Editing a nanobody against an IS30-like helix-turn-helix protein

The target is a transposase IS30-like HTH domain-containing protein from Bacillota.

Target sequence: MRRYKYITFQDRRTLAAAYERGERAADIAERLGVTVATVYRELKRGESTDGSGNVILDRNQRPAYSPVIAQQTVQASFKRRGRTTAESNAGA

Starting nanobody, numbered sequentially rather than by an antibody scheme: QVQLQESGGGLVQAGGSLRLSCAVSGIIFSYLDLYWYRQAPGKQRELVAIIFDNGRIDYADSAKGRFTISRDNTKNTVYLQMDNLKPEDTAVYYCNAEVNLVEYWGQGTQVTVSS

A model of the two together, with the target as the first chain:
């Protein structure tokens, strides 16, 4: 079985550990075998916010990243915007 | 159909500034994550900047401090303001949009910085 691809939950945990150590997005991208853009998108998806919507920072003074939140954000994003947008392409 | 059209490239002297624009049609603009990439001759295409649908911005290390990405959802346009340009910024600059794992690319606009 081959998987050339997408961020798995295990990849998200690997990203979280490297990010906590203070690694730069470019270095994390190389470690995971993905583009730097993919890492930045992942970091945005996994932002931790408090109840007022303020971004929670980690010990490195960067926005904290949660693998669980990232996975949930991807699912919520598909529900909010994807069906109508994706169907514009599928209508061909 | 989705279309991305870049403009604003050209020849500029070192130290100068350019503003690139990318007009997007055929898709709901406010839902897009928008990217600028560049590709210099003989090099791989590299990320320059990202502006996400919620307004969060990230810059690649090479762009930090000199380039500013922005978006205007009323004009369906993403911008790249490039200041203090250097000859090493010479490249074709590409607009890219992504939604639901589908990418859309513009044709690119040439930026040439003379020393």
């Amino acid at each position: 079985m081959r998987r050339y691809k997408y961020i798995t939950f295990q990849d998200r945990r690997t990203l979280a550990a490297a990010y906590e150590r203070g690694e730069r997005a470019a270095d994390i991208a190389e470690r995971l075998g993905v583009t730097v853009a993919t890492v930045y998108r992942e970091l945005k998806r996994g932002e931790s916010t408090d109840g007022s919507g303020n971004v929670i920072l980690d010990r490195n003074q960067r926005p904290a990243y949660s693998p669980v939140i990232a996975q949930q954000t991807v699912q919520a994003s598909f529900k909010r915007r994807g069906r109508t947008t994706a169907e514009s392409n599928a209508g061909a | 159909q989705v279309q991305l059209q870049e403009s604003g490239g050209g020849l500029v002297q070192a130290g100068g500034s350019l503003r690139l624009s990318c007009a997007v049609s055929g898709i709901i603009f406010s839902y897009l994550d928008l990217y600028w990439y560049r590709q210099a001759p003989g090099k791989q295409r590299e990320l320059v900047a990202i502006i996400f649908d919620n307004g969060r911005i990230d810059y690649a290390d090479s762009a930090k401090g000199r380039f500013t990405i922005s978006r205007d959802n009323t004009k369906n346009t993403v911008y790249l303001q490039m200041d203090n340009l250097k000859p090493e910024d010479t490249a074709v600059y590409y607009c890219n949009a992504e939604v639901n794992l589908v990418e859309y690319w513009g044709q690119g606009t040439q930026v040439t910085v003379s020393s």

All structures and outcomes here come from computation, not from measurement.

1. For D33Y, D58S and Y59F together, the model predicts greatly impaired binding. In the starting binder, Asp33 grazes target Arg41, Asp58 rests against target Tyr40, and Tyr59 shares a backbone hydrogen bond with that tyrosine. The variant cannot be placed reliably on the target. Removing two acids near a basic surface may be costly, but no edit can be singled out. The starting design remains the incumbent.

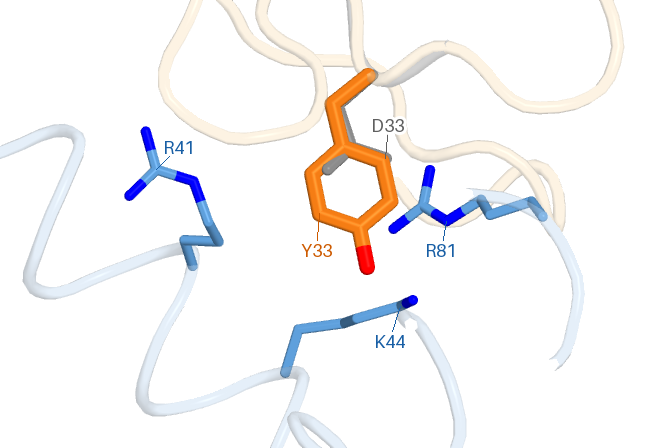
D33Y is overlaid on the earlier pose, with the old side chain gray, the new one orange, and target Arg41, Lys44 and Arg81 blue. The close-ups each come from a single predicted structure, whose polar contacts are dashed; the text counts only contacts that most of the models share.

2. The predicted effect of D58L on binding is negative. Binder Asp58, in CDR2, lies against target Tyr40, and with leucine there the complex becomes uncertain. The two side chains are similar in size, so the site seems to prefer a polar or charged group. The edit is dropped.

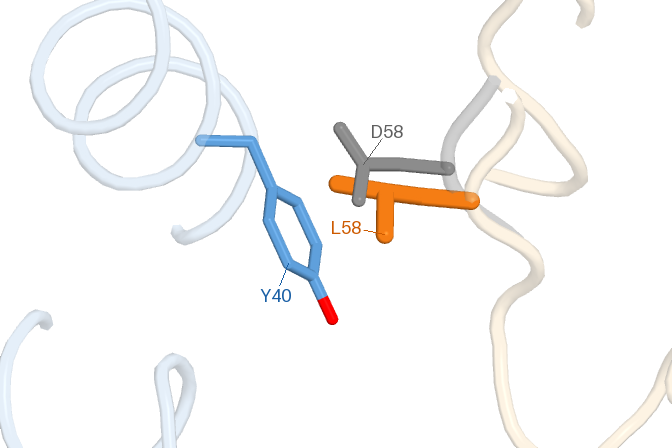
D58L is shown beside target Tyr40.

3. F52P sharply weakens computed affinity. The incumbent's Phe52, in CDR2, presses against target Tyr40, Arg41 and Lys44, whereas the variant has no convincing binding mode. Proline removes the aromatic surface and restricts the backbone, and either could explain the loss. The incumbent stands.

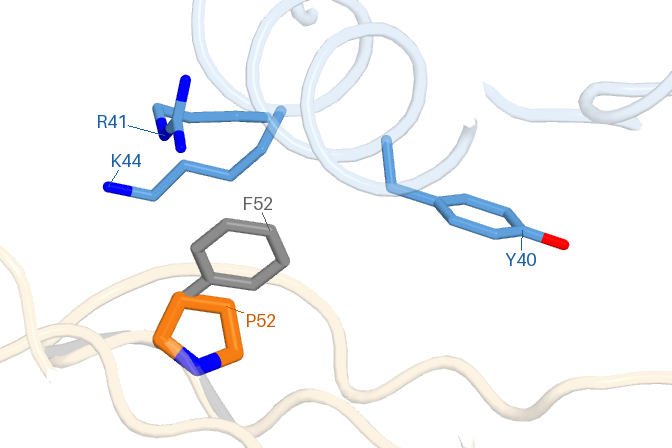
F52P is overlaid on the earlier pose near target Tyr40, Arg41 and Lys44.

4. With Y31F, predicted affinity is compromised. Binder Tyr31, in CDR1, only brushes target Arg81 and Thr85, yet removing its hydroxyl leaves the placement of the nanobody in doubt. Such light contacts do not explain the result. Tyrosine is retained.

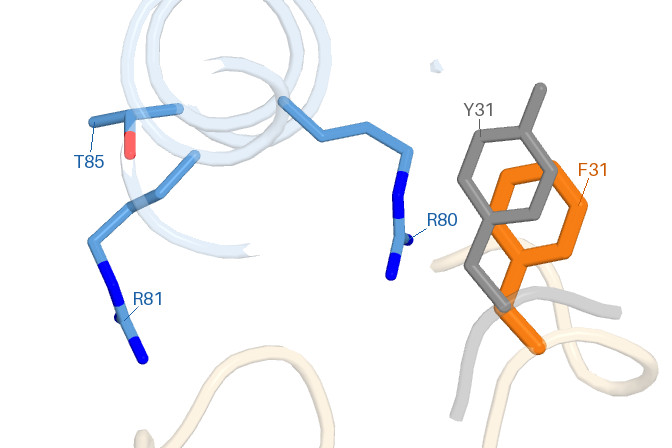
Y31F is shown with target Arg80, Arg81 and Thr85.

5. The F52Q, D53E and N100S variant, modelled with the target, appears to be a much weaker binder. It gives up the Phe52 ring, lengthens the acid that pairs with target Lys44 and Arg81, and shortens a CDR3 residue that skims target Phe78, Gly82 and Thr85. No dependable complex emerges. Loss of the ring would agree with variant 3, although the effects cannot be separated. All three edits are discarded.

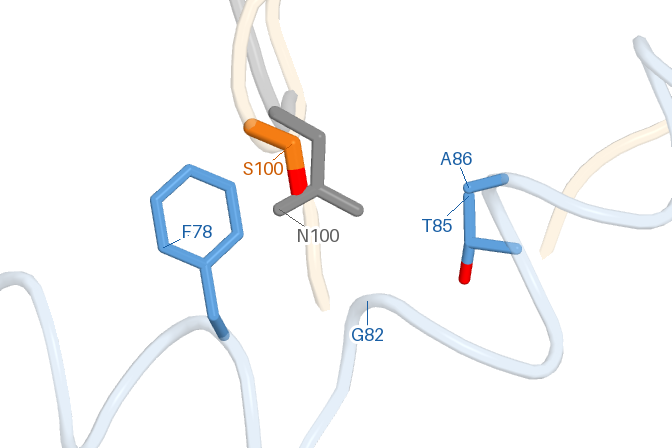
N100S is overlaid on the earlier pose near target Phe78, Gly82 and Thr85.

6. I50V is expected to weaken the complex greatly. Binder Ile50, in CDR2, sits against target Tyr40, and the valine variant finds no clear seat on the target. Valine is only one carbon smaller, which suggests that a close hydrophobic fit to this ring matters. The incumbent is unchanged.

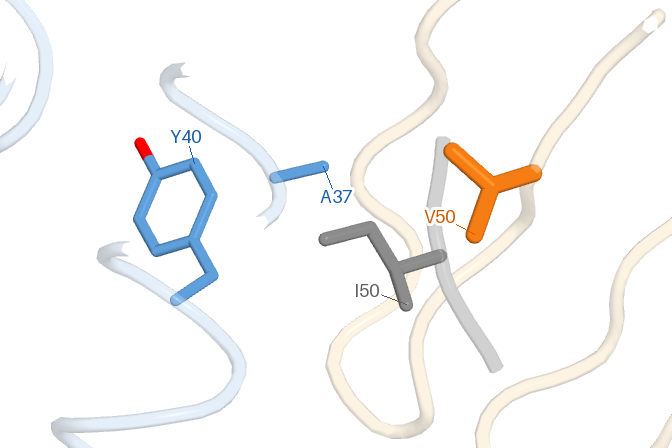
I50V is shown with target Ala37 and Tyr40.

7. For Y31T with N100D, the model indicates impaired binding. Both original binder residues lie at the fringe of the interface, Tyr31 by target Arg81 and Thr85, and Asn100 by target Phe78, Gly82 and Thr85. The variant's geometry is too uncertain to show what either replacement does, and the pair is not adopted.

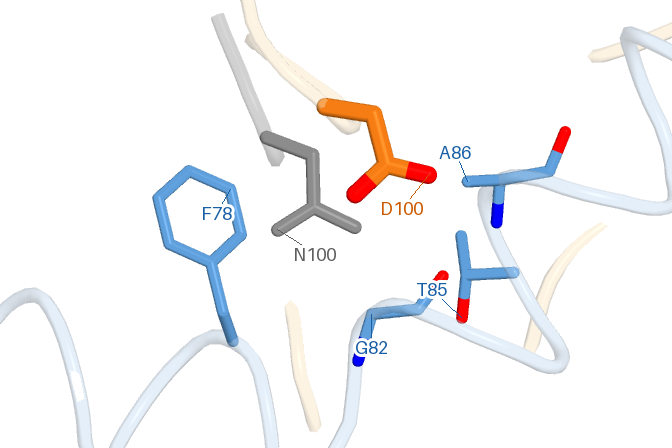
N100D is overlaid on the earlier pose near target Phe78, Gly82 and Thr85.

8. The combined effect of F52W, N100D and V102I on predicted binding is positive. The nanobody shifts, with the larger Trp52 still covering target Tyr40, Arg41 and Lys44. In place of asparagine's light contacts, Asp100 lies against target Ser77, forms a salt bridge with target Arg80 and hydrogen-bonds to target Thr84. Ile102 reaches target Arg81, where valine had no steady partner. Elsewhere, binder Tyr35 and Tyr37 gain packing against target Arg41 and Ala37, respectively, and binder Glu98 pairs with target Arg45. Binder Arg56 leaves target Lys44, and binder Tyr59 loses its backbone hydrogen bond. Closer engagement of CDR3 plausibly helps, but no edit is isolated, and N100D also appeared in the poorer variant 7. This variant becomes the incumbent.

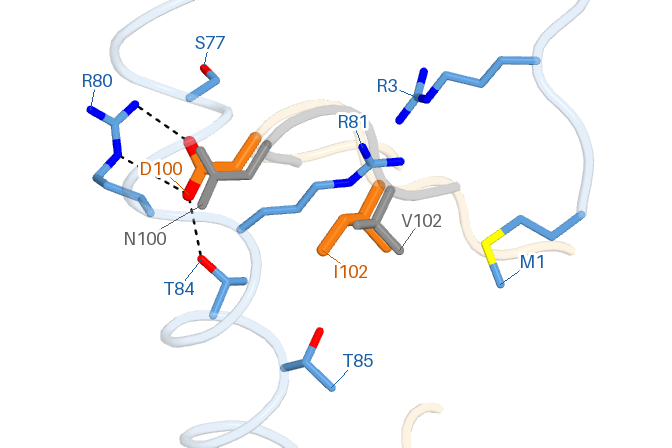
N100D and V102I are shown near target Ser77, Arg80, Arg81 and Thr84, with the old binder laid onto the new pose.

9. R56Y, L101N and E103D together severely weaken modelled affinity. The incumbent's Arg56 pairs with target Glu47, its Leu101 leans on target Ser77 and Phe78, and its Glu103 pairs with target Arg3 and Arg41. The edits remove a charge, replace a hydrophobic group and shorten an acid. Any of these might explain why no reliable complex is found, and none is kept.

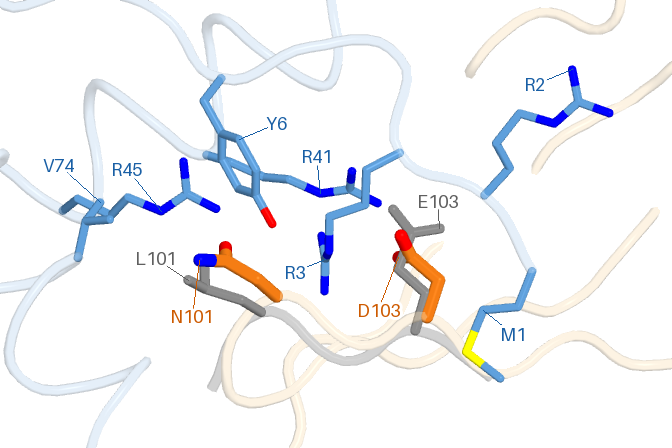
L101N and E103D are overlaid on the earlier pose near target Arg3, Arg41, Arg45 and Val74.

10. With D58E, predicted affinity is improved. Binder Glu58 rests against target Tyr40, as aspartate did. Its extra methylene may improve the fit while preserving the charge, but the contacts alone do not explain the gain: binder Tyr37 actually leaves target Ala37, and binder Glu98 loses its salt bridge to target Arg45. The edit joins the incumbent.

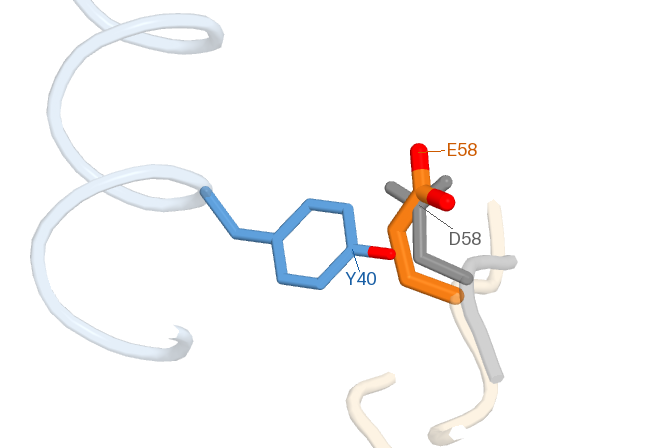
D58E is shown beside target Tyr40.

11. The I50V and D100Y variant, modelled in the complex, seems a far weaker binder. Val50 loses isoleucine's hold on target Tyr40. Tyr100 touches target Ser77, Arg80 and Thr84 and makes a backbone hydrogen bond with target Arg81, but lacks aspartate's salt bridge to Arg80 and hydrogen bond to Ser77. The nanobody moves, and new contacts from its Asn96 and Glu98 to target Arg41 apparently cannot compensate. Since I50V was damaging alone, the cost of D100Y is unclear. The incumbent stands.

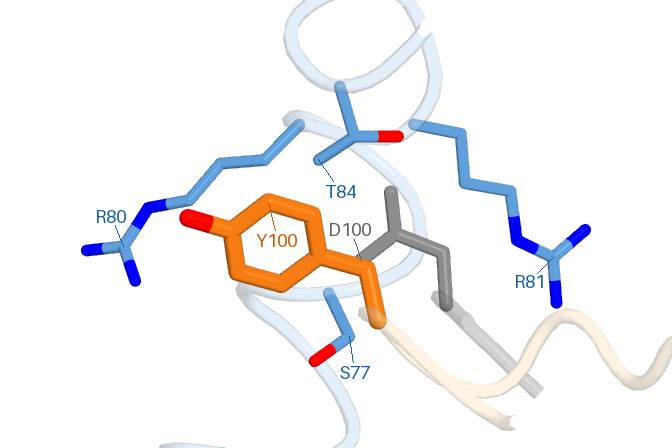
D100Y is shown with target Ser77, Arg80, Arg81 and Thr84.

12. E58D, D100Y and E103R are expected to weaken the complex substantially. The first undoes the gain beside target Tyr40, and the second removes the acid facing target Arg80. The third puts a positive charge where binder Glu103 touched target Tyr4 and paired with target Arg41. Charge mismatch is a reasonable inference, although there is no trustworthy structure to confirm it. The edits are rejected.

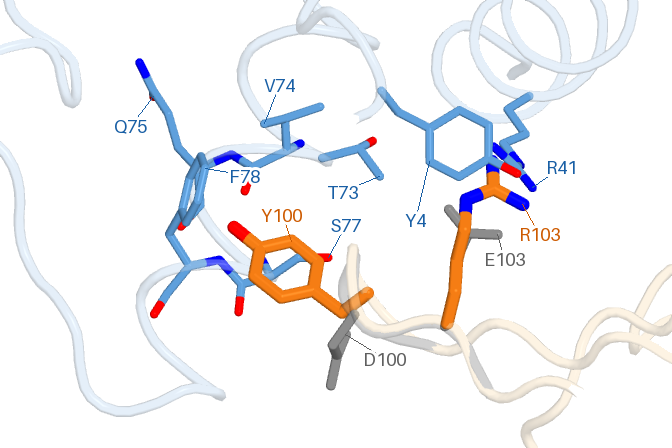
D100Y and E103R are overlaid on the earlier pose near target Tyr4, Arg41, Ser77 and Phe78.

13. For L32A with E103I, the model predicts improved binding. Binder position 32, in CDR1, has no steady target contact before or after. Ile103 trades glutamate's contact with target Tyr4 and salt bridge to target Arg41 for packing against that arginine. Binder Asn96 gains a hydrogen bond to the same arginine, binder Glu98 settles against it, and binder Tyr37 regains target Ala37, while the binder's Asp100 and Leu101 lose some packing. Nonpolar contact may suit an arginine that has other polar partners, but L32A could also contribute indirectly. Both edits enter the incumbent.

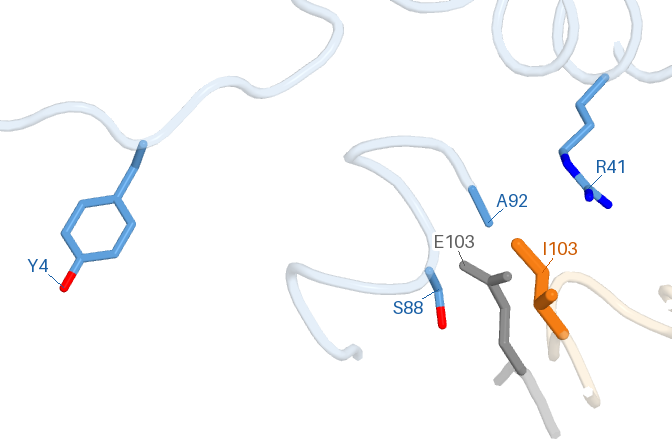
E103I is shown with target Tyr4, Arg41, Ser88 and Ala92.

14. The computed effect of E58L, N96Y and E98D on binding is strongly negative. In the incumbent, Glu58 touches target Tyr40, Asn96 hydrogen-bonds to target Arg41, and Glu98 pairs with target Arg41 and Arg45. The variant has no well-defined placement. A bulky ring and a shorter acid may disrupt this polar network, and leucine at position 58 was already unfavorable alone. None is carried forward.

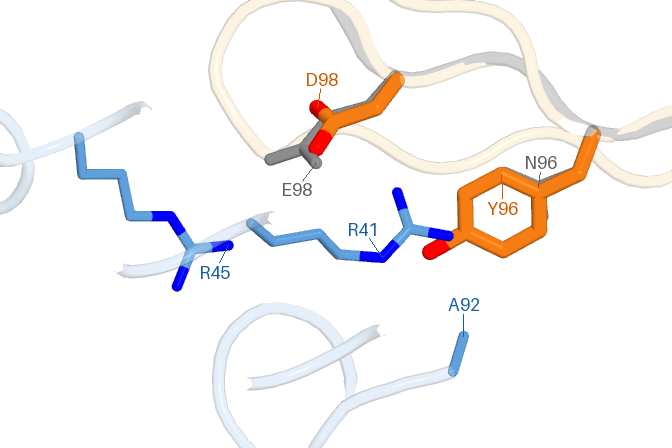
E98D and N96Y are overlaid on the earlier pose near target Arg41, Arg45 and Ala92.

15. L101E lowers predicted affinity. Binder Leu101 nestles against target Arg45, Val74 and Ser77. Glutamate adds a salt bridge to Arg45 but loses Val74. Meanwhile, binder Glu98 loses its own bridge to that arginine and its packing against target Arg41, and binder Asn96 loses its hydrogen bond. The new acid seems to compete with an existing one, so leucine stays.

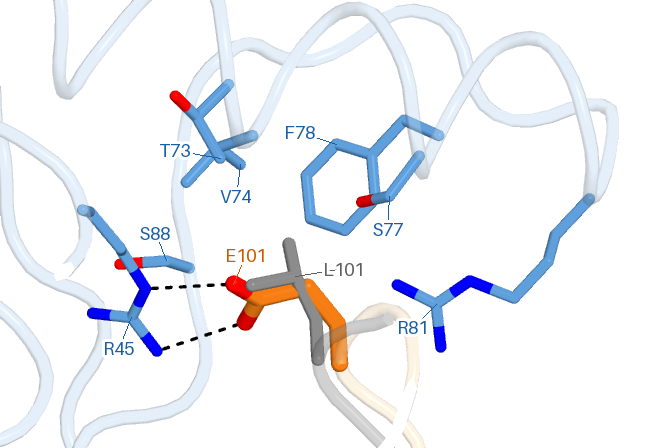
L101E is shown with target Arg45, Val74 and Ser77.

16. The R56G and D100R variant is modelled as a much weaker binder. Gly56 loses arginine's salt bridge to target Glu47 and its contact with target Pro63. Arg100 forfeits aspartate's hydrogen bonds with target Ser77 and Arg81, and confronts target Arg80 with a like charge instead of a salt bridge. Binder Ile103 also leaves target Arg41. Both lost charge pairs probably contribute, and the incumbent is retained.

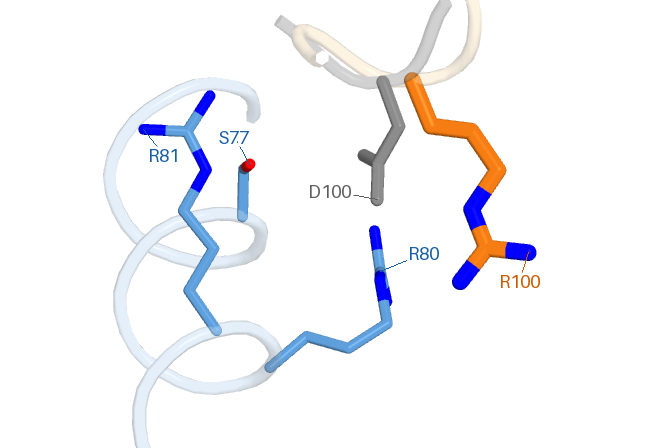
D100R is shown with target Ser77, Arg80 and Arg81.

The best design is variant 13, which carries L32A, F52W, D58E, N100D, V102I and E103I. Its interface is modelled with confidence, and it is predicted to bind far better than the starting nanobody.

Final sequence: QVQLQESGGGLVQAGGSLRLSCAVSGIIFSYADLYWYRQAPGKQRELVAIIWDNGRIEYADSAKGRFTISRDNTKNTVYLQMDNLKPEDTAVYYCNAEVDLIIYWGQGTQVTVSS

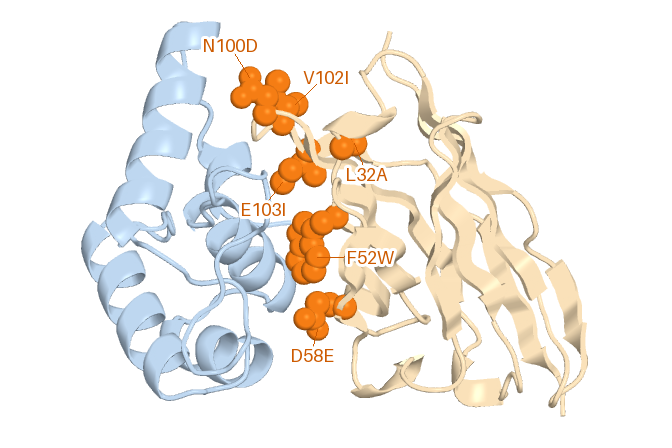
The final complex shows the target in pale blue, the binder in pale orange, and side chains that differ from the start as orange spheres.

The predictions favor a binder that closely surrounds target Tyr40, using Leu47, Ile50, an aromatic residue at 52 and glutamate at 58. They also favor acids facing the target's basic side chains. In the final model, binder Asp33 and Asp53 meet target Lys44, binder Asp61 meets target Arg24, binder Glu98 meets target Arg41 and Arg45, and binder Asp100 meets target Arg80. Binder Arg56 supplies the opposite charge for target Glu47.

In CDR3, the favored arrangement combines a hydrogen bond from Asn96 with aliphatic residues at 101 to 103, which lie against target Arg45, Arg81 and Arg41. The predictions argue against trimming Ile50, removing the ring at 52 or the hydroxyl at 31, and placing leucine at 58. An extra acid at 101 is also disfavored, even though it makes a salt bridge. Positive charge at 100 or 103 looks unfavorable too, although that evidence comes only from combined edits.